A methionine on one helix of the target, a response regulatory domain-containing protein from an Alphaproteobacteria bacterium, marked the site addressed by a 64-residue minibinder. Around it lay two phenylalanines, several acidic residues and a proline-containing loop. The structures and binding outcomes described here were all predictions, with no experimental measurements behind them.

Target sequence: MNKAIIIMLISVNDMPRPRLLIIDDEEMFCAFVAEVAEEMGYEVRVLTTSGEFIATFNAFQPQAVFLDMVMPELDGTEITRLLAERKFCGKLFIVTGYNQQYSKIAKALGELGGLSDVERLSKPLRLEELRRVLRI

Starting binder: QRSVYDRIYQALEEFAEKNPNFTREEFKKEYRRVAKEISEDEEYYDDEAFIEFLYRRLRKKVRR

Predicted complex (target, then binder):
Amino acid sequence: MNKAIIIMLISVNDMPRPRLLIIDDEEMFCAFVAEVAEEMGYEVRVLTTSGEFIATFNAFQPQAVFLDMVMPELDGTEITRLLAERKFCGKLFIVTGYNQQYSKIAKALGELGGLSDVERLSKPLRLEELRRVLRI
Amino acid sequence: QRSVYDRIYQALEEFAEKNPNFTREEFKKEYRRVAKEISEDEEYYDDEAFIEFLYRRLRKKVRR
Repeated sequence: MNKAIIIMLISVNDMPRPRLLIIDDEEMFCAFVAEVAEEMGYEVRVLTTSGEFIATFNAFQPQAVFLDMVMPELDGTEITRLLAERKFCGKLFIVTGYNQQYSKIAKALGELGGLSDVERLSKPLRLEELRRVLRI
Repeated sequence: QRSVYDRIYQALEEFAEKNPNFTREEFKKEYRRVAKEISEDEEYYDDEAFIEFLYRRLRKKVRR
């Protein structure tokens, strides 16, 4: 059997699915985003509280993170700092419905900490925008 | 404070439980009524994809 052909087939067929971590306490927002992302080929994990963030991030190793800035007992600026400490090199989407200044501060702090790909999004997110940001 | 997403879902969940044989068009009409009422000073969530997502989810929850 030709090893070069097997290596090529394994490489093509084993392309990893992109992994999306959603950190948001709104069940319906998370479920909607997860459905869209899964249709686009993502593997999705959802956290509605902060308690499992470090363990989940380390185990899941996401390429994209949706982070809601306003959750009970969770400071989104702290999560952004933790992502920078973990040397997260994927796409961070900072999502907010009301507090635009909070998301600006979190983006600035993430970039100072070394995050290179941070985008701010506002709820509500329509399907077309969601597909745009999740593409690639 | 509950988000607009959660308040819309809660109202539509109550609608679906009271009307378990709701049609797609009845659901869309009720969704838009609820979303307009809840989104006082902001554009209500008028996204056909999200509405269809909720319709399928709630129909599955209450219908057999």

Each variant was made from the best design so far, the incumbent, and compared with it.

## Serine at position 47

The first variant had serine in place of Asp47, a binder loop residue that grazed target Leu125 and Arg126. It was predicted to bind less readily. Serine rested against target Pro124, but this apparently did not compensate for removing a negative charge near the arginine.

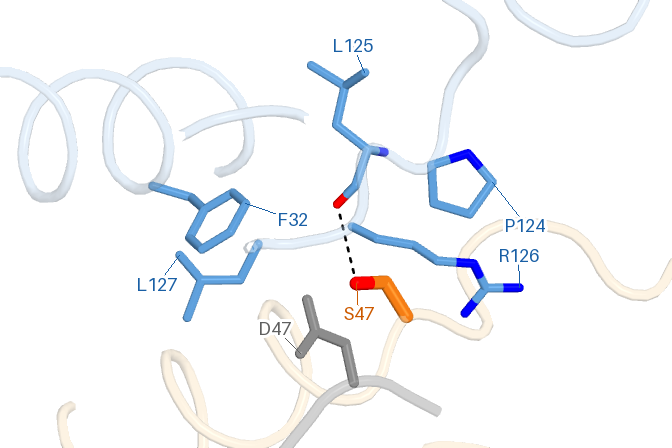
Serine in place of Asp47 (new side chain orange, old gray), with target Phe32 and Pro124 to Leu127 in blue. In every panel, a dashed line is a polar contact in that particular model; the description keeps to bonds found in a majority of the models.

## Histidine at position 6

Binder Asp6, in helix 1, lay close to the like charge of target Glu26. Histidine in its place was predicted to reduce affinity. It made no stable target contact, suggesting that the aspartate offered something that outweighed the repulsion.

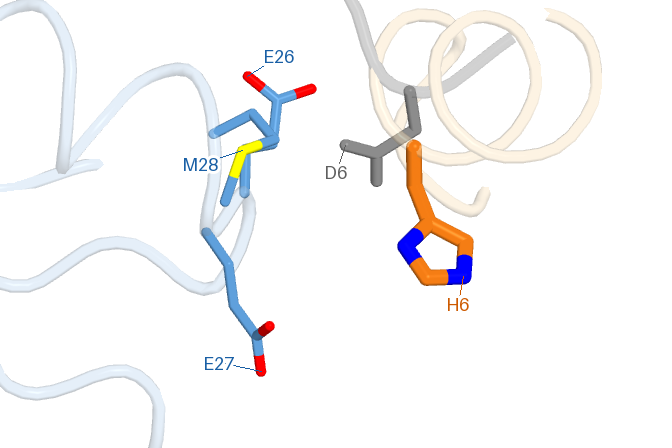
Histidine in place of Asp6, with target Glu26, Glu27 and Met28.

## Valine at position 49

Valine was introduced in place of Ala49, which sat in binder helix 4 against target Leu127. Computed affinity stood far below the incumbent's. No reliable pose emerged, although a branched side chain may simply have been too bulky here.

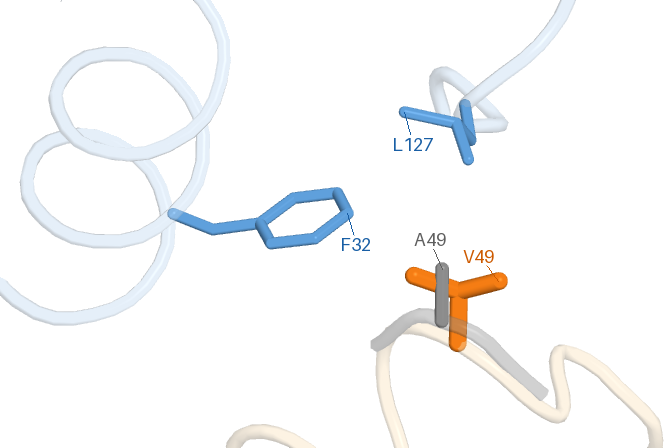
Valine in place of Ala49, with target Phe32 and Leu127.

## Tyrosine at position 53

Binder Phe53, also in helix 4, lay across target Ala31, Phe32 and Glu35. With tyrosine in its place, predicted binding deteriorated. The complex could not be modelled with confidence; possibly the added hydroxyl was costly to bury on this largely nonpolar patch.

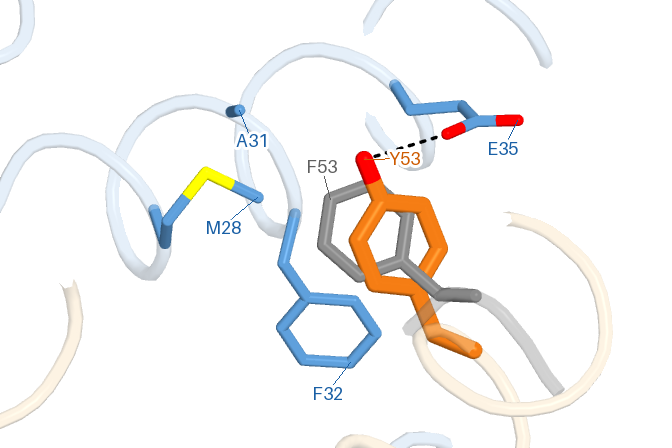
Tyrosine in place of Phe53, with target Met28, Ala31, Phe32 and Glu35.

## Lysine at position 43

Lysine in place of Glu43 reversed the charge of a residue in binder helix 3 that only brushed target Arg126. The variant was expected to bind better and became the incumbent. Lys43 packed against target Pro124 and formed a backbone hydrogen bond to Arg126, so the gain probably reflected packing and main-chain placement more than charge pairing.

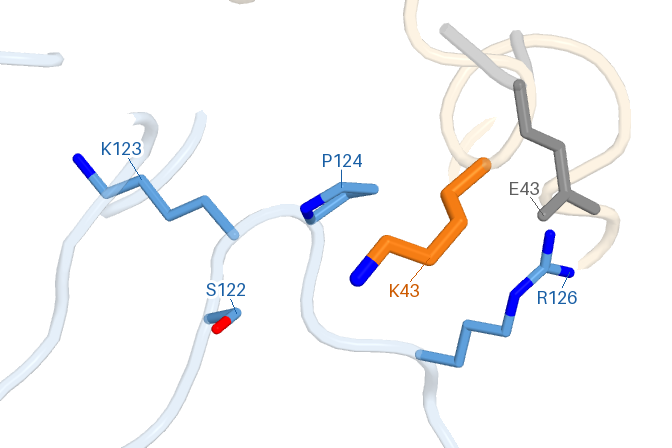
Lysine in place of Glu43, with target Lys123, Pro124 and Arg126.

## Proline at position 47

Binder Asp47 now skimmed target Pro124, Leu125 and Arg126. With proline in its place, the binder was predicted to engage far less readily. Proline held no lasting contact, and hydrogen bonds disappeared from binder Tyr5 to target Leu125 and from the backbones of binder Lys43 and Asp46 to target Arg126. Its rigid ring probably distorted the loop.

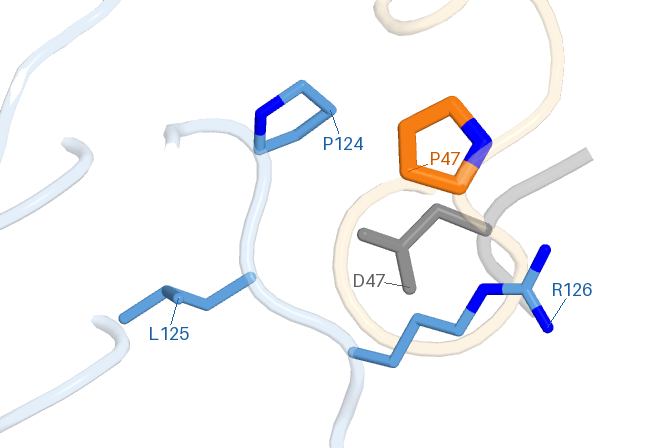
Proline in place of Asp47, with target Pro124, Leu125 and Arg126.

## Serine at position 6

In the incumbent, binder Asp6 pressed against target Glu26 and hydrogen-bonded to the backbone of Glu27 and Met28. Serine in its place was predicted to lower affinity. Only a faint contact with Glu26 remained, presumably because the short, neutral side chain could not replace a carboxylate at the start of the target helix.

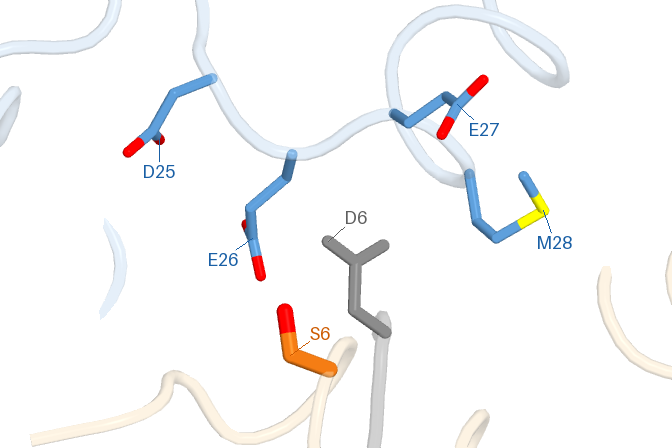
Serine in place of Asp6, with target Asp25 to Met28.

## Phenylalanine at position 5

Binder Tyr5, in helix 1, nestled among target Glu26, Phe29, Lys123 and Pro124 and hydrogen-bonded to the Leu125 backbone. With phenylalanine in its place, modelled affinity stood far below that of the incumbent. No dependable pose was found. Since only the hydroxyl had been removed, this pocket seemed to need a ring capable of hydrogen bonding.

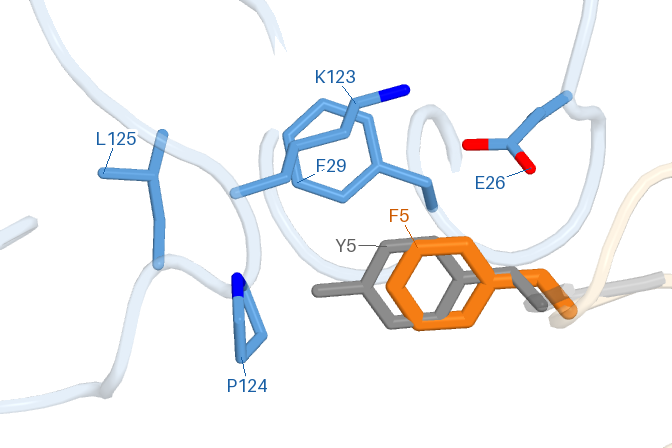
Phenylalanine in place of Tyr5, with target Glu26, Phe29 and Lys123 to Leu125.

## Phenylalanine at position 44

The next mutation put phenylalanine in place of Tyr44, which leaned on target Pro124 from binder helix 3. Predicted binding improved, and the mutation was kept alongside Lys43. The ring still met Pro124, while binder Gln1 gained a contact with target Tyr98. A less polar ring may have suited the proline surface better.

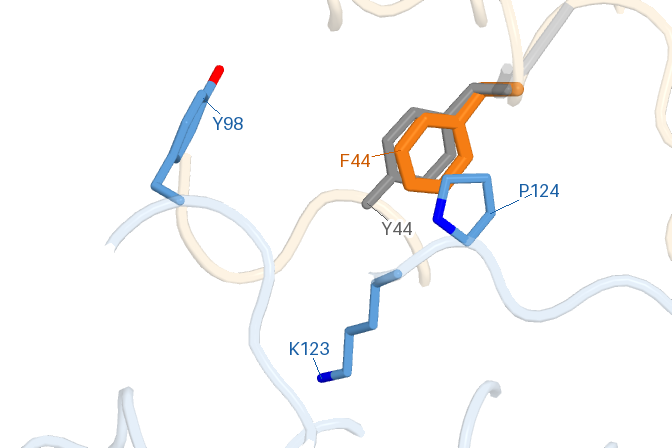
Phenylalanine in place of Tyr44, with target Tyr98, Lys123 and Pro124.

## Methionine at position 51

Binder Ile51, in helix 4, had no persistent contact with the target. With methionine in its place, the variant was expected to bind better, and it became the incumbent.

Met51 likewise made no regular contact. Elsewhere, binder Tyr5, Asp41 and Lys43 gained packing against target Met28, Pro124 and Arg126, respectively, while the backbone hydrogen bonds from binder Lys43 and Asp46 to Arg126 were lost. The flexible methionine may have acted indirectly, adjusting how the binder's helices sat together.

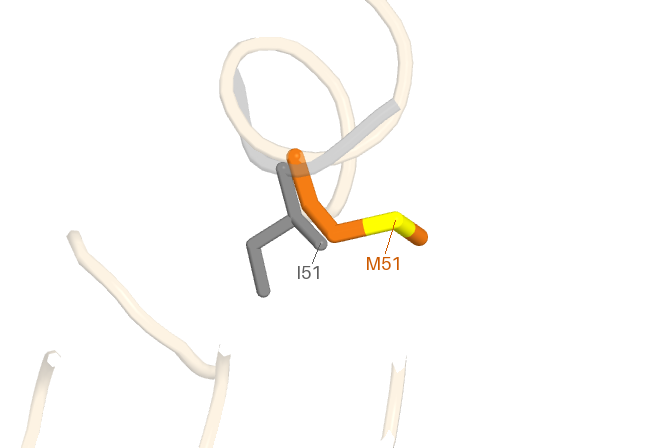
Methionine in place of Ile51, with no target residue near enough to be drawn.

## Tyrosine at position 44

Tyrosine in place of Phe44 restored the hydroxyl to the binder ring lying on target Pro124. The variant was predicted to bind less readily. The ring kept its contact, but the packing gained with Met51 vanished. New contacts, including the returning bond from binder Asp46 to target Arg126, apparently did not compensate, again suggesting a preference for the nonpolar ring.

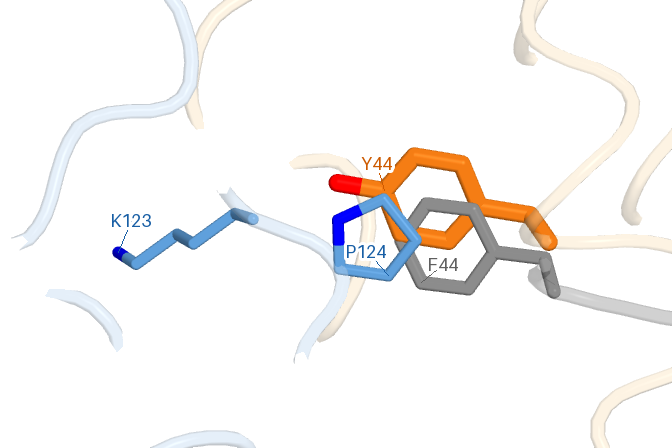
Tyrosine in place of Phe44, with target Lys123 and Pro124.

## Proline at position 4

Binder Val4, in helix 1, hydrogen-bonded through its backbone to target Glu26. Proline in its place was predicted to reduce affinity sharply. It merely grazed target Glu26 and Tyr98, and packing was lost elsewhere, although binder Ser3 gained a hydrogen bond to Glu26. Proline lacks an amide hydrogen, which probably explained the missing backbone bond.

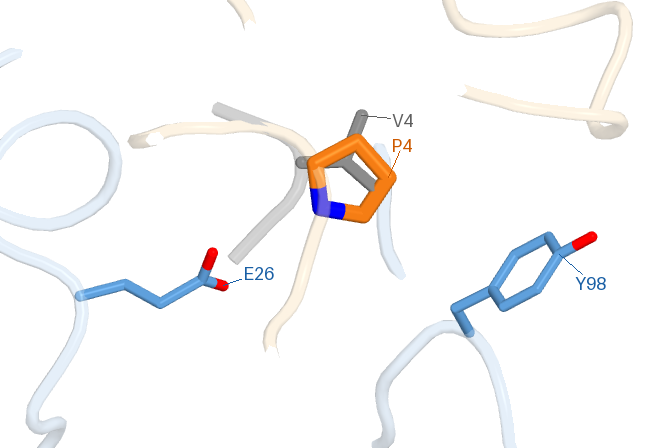
Proline in place of Val4, with target Glu26 and Tyr98.

## Lysine at position 6

Lysine in place of Asp6 reversed the charge of a binder residue that hydrogen-bonded to target Glu26, Glu27 and Met28. Computed affinity fell far below the incumbent's. Lysine scarcely reached Glu26, and binder Tyr5 lost its contact with Met28. As with histidine and serine, the likeliest cost was the carboxylate's hold on the target backbone, which an opposite charge did not replace.

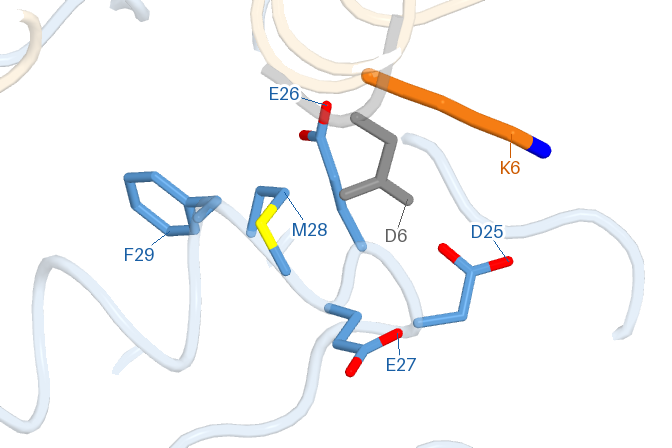
Lysine in place of Asp6, with target Asp25 to Phe29.

## Tyrosine at position 2

Arg2, in the binder's opening loop, lightly touched target Tyr98. With tyrosine in its place, predicted binding persisted essentially unchanged, and the incumbent was retained. The new ring was equally peripheral, suggesting that this side chain contributed little.

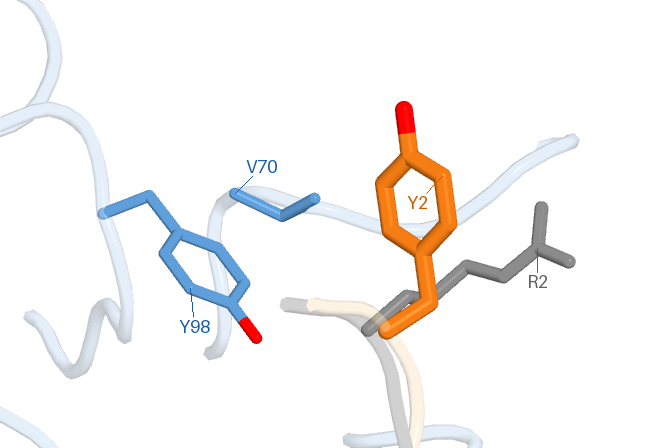
Tyrosine in place of Arg2, with target Val70 and Tyr98.

## Glutamine at position 54

Binder Leu54, in helix 4, made only glancing contact with target Met28. With glutamine in its place, the binder was expected to bind much worse. Glutamine found no steady partner on the target, and the pose shifted. Binder Val4 and Tyr5 lost their backbone bonds to target Glu26, while new contacts included a salt bridge from binder Arg56 to target Glu39. The leucine may have supported hydrophobic packing that kept the binder's helices aligned.

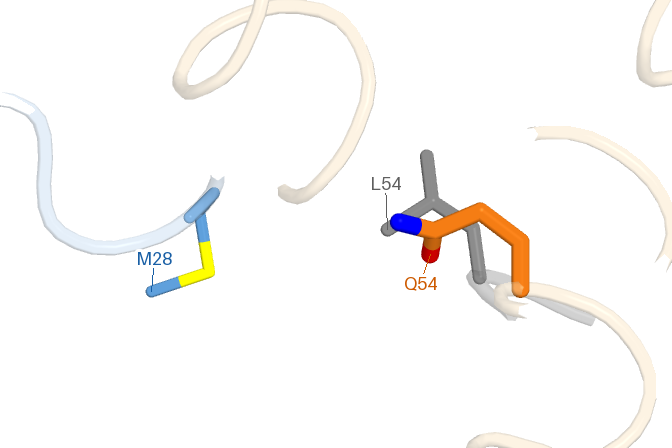
Glutamine in place of Leu54, with target Met28.

## Histidine at position 5

Binder Tyr5 now contacted target Glu26, Met28, Phe29, Lys123 and Pro124 and still bonded to the Leu125 backbone. With histidine in its place, the variant was predicted to bind about as readily, and tyrosine was kept. Histidine preserved the packing and exchanged the Leu125 bond for one to Glu26. Given the phenylalanine result, a polar ring seemed to matter more than its particular partner.

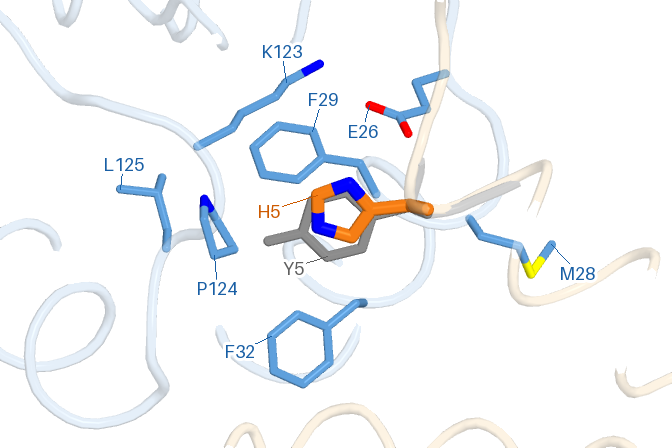
Histidine in place of Tyr5, with target Glu26, Met28, Phe29 and Lys123 to Leu125.

## Asparagine at position 57

Binder Arg57, in helix 4, rested on target Met28. Asparagine in its place was predicted to roughly preserve affinity, and the incumbent stayed. The shorter residue left Met28 and only brushed target Glu35. The arginine's contact was perhaps dispensable because other binder residues also covered the methionine.

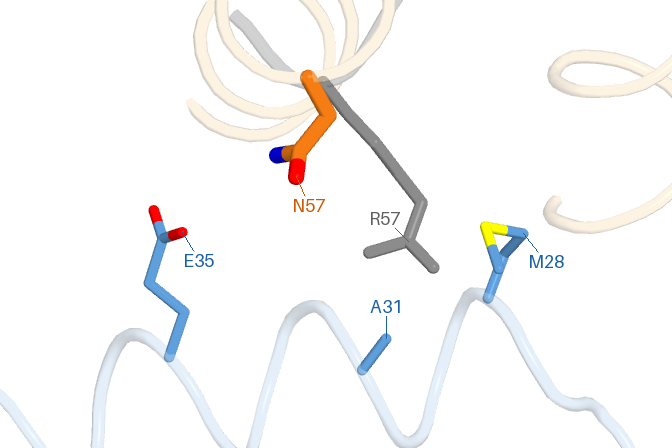
Asparagine in place of Arg57, with target Met28, Ala31 and Glu35.

## The resulting interface

The best design carried lysine in place of Glu43, phenylalanine in place of Tyr44 and methionine in place of Ile51. It was predicted to bind far better than the starting binder, with a confidently modelled interface.

Final binder: QRSVYDRIYQALEEFAEKNPNFTREEFKKEYRRVAKEISEDEKFYDDEAFMEFLYRRLRKKVRR

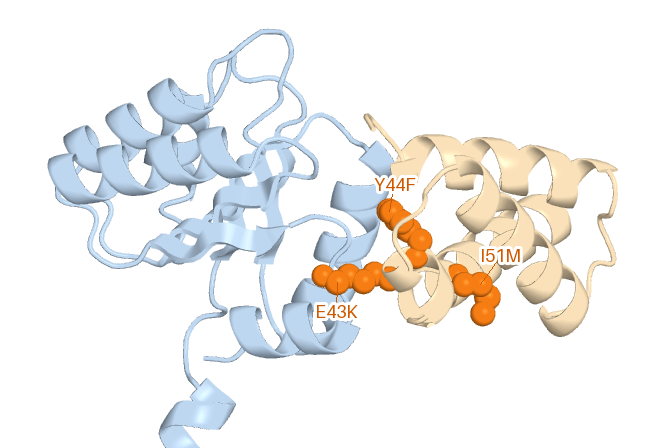
The final complex, with the target in pale blue, the binder in pale orange and the mutated side chains as orange spheres.

In binder helix 1, the predictions favored backbone hydrogen bonds from positions 4 to 6 to target Glu26, a hydrogen-bonding aromatic ring at 5, and aspartate at 6 to engage the backbone of target Glu27 and Met28. Against target Pro124 and Arg126, they favored lysine at 43, phenylalanine at 44 and aspartate at 47.

In helix 4, they favored a small residue at 49 and a nonpolar ring at 53 beside target Phe32, supported by methionine at 51 and leucine at 54. Binder Tyr9 and Phe50 covered target Met28, and binder Arg56 formed a salt bridge with target Glu35, though these positions were never varied. Positions 2 and 57 each tolerated the one replacement tried.

The mutations most to be avoided, judged by predicted affinity, were proline at 4 or 47, phenylalanine at 5, lysine at 6, valine at 49 and glutamine at 54.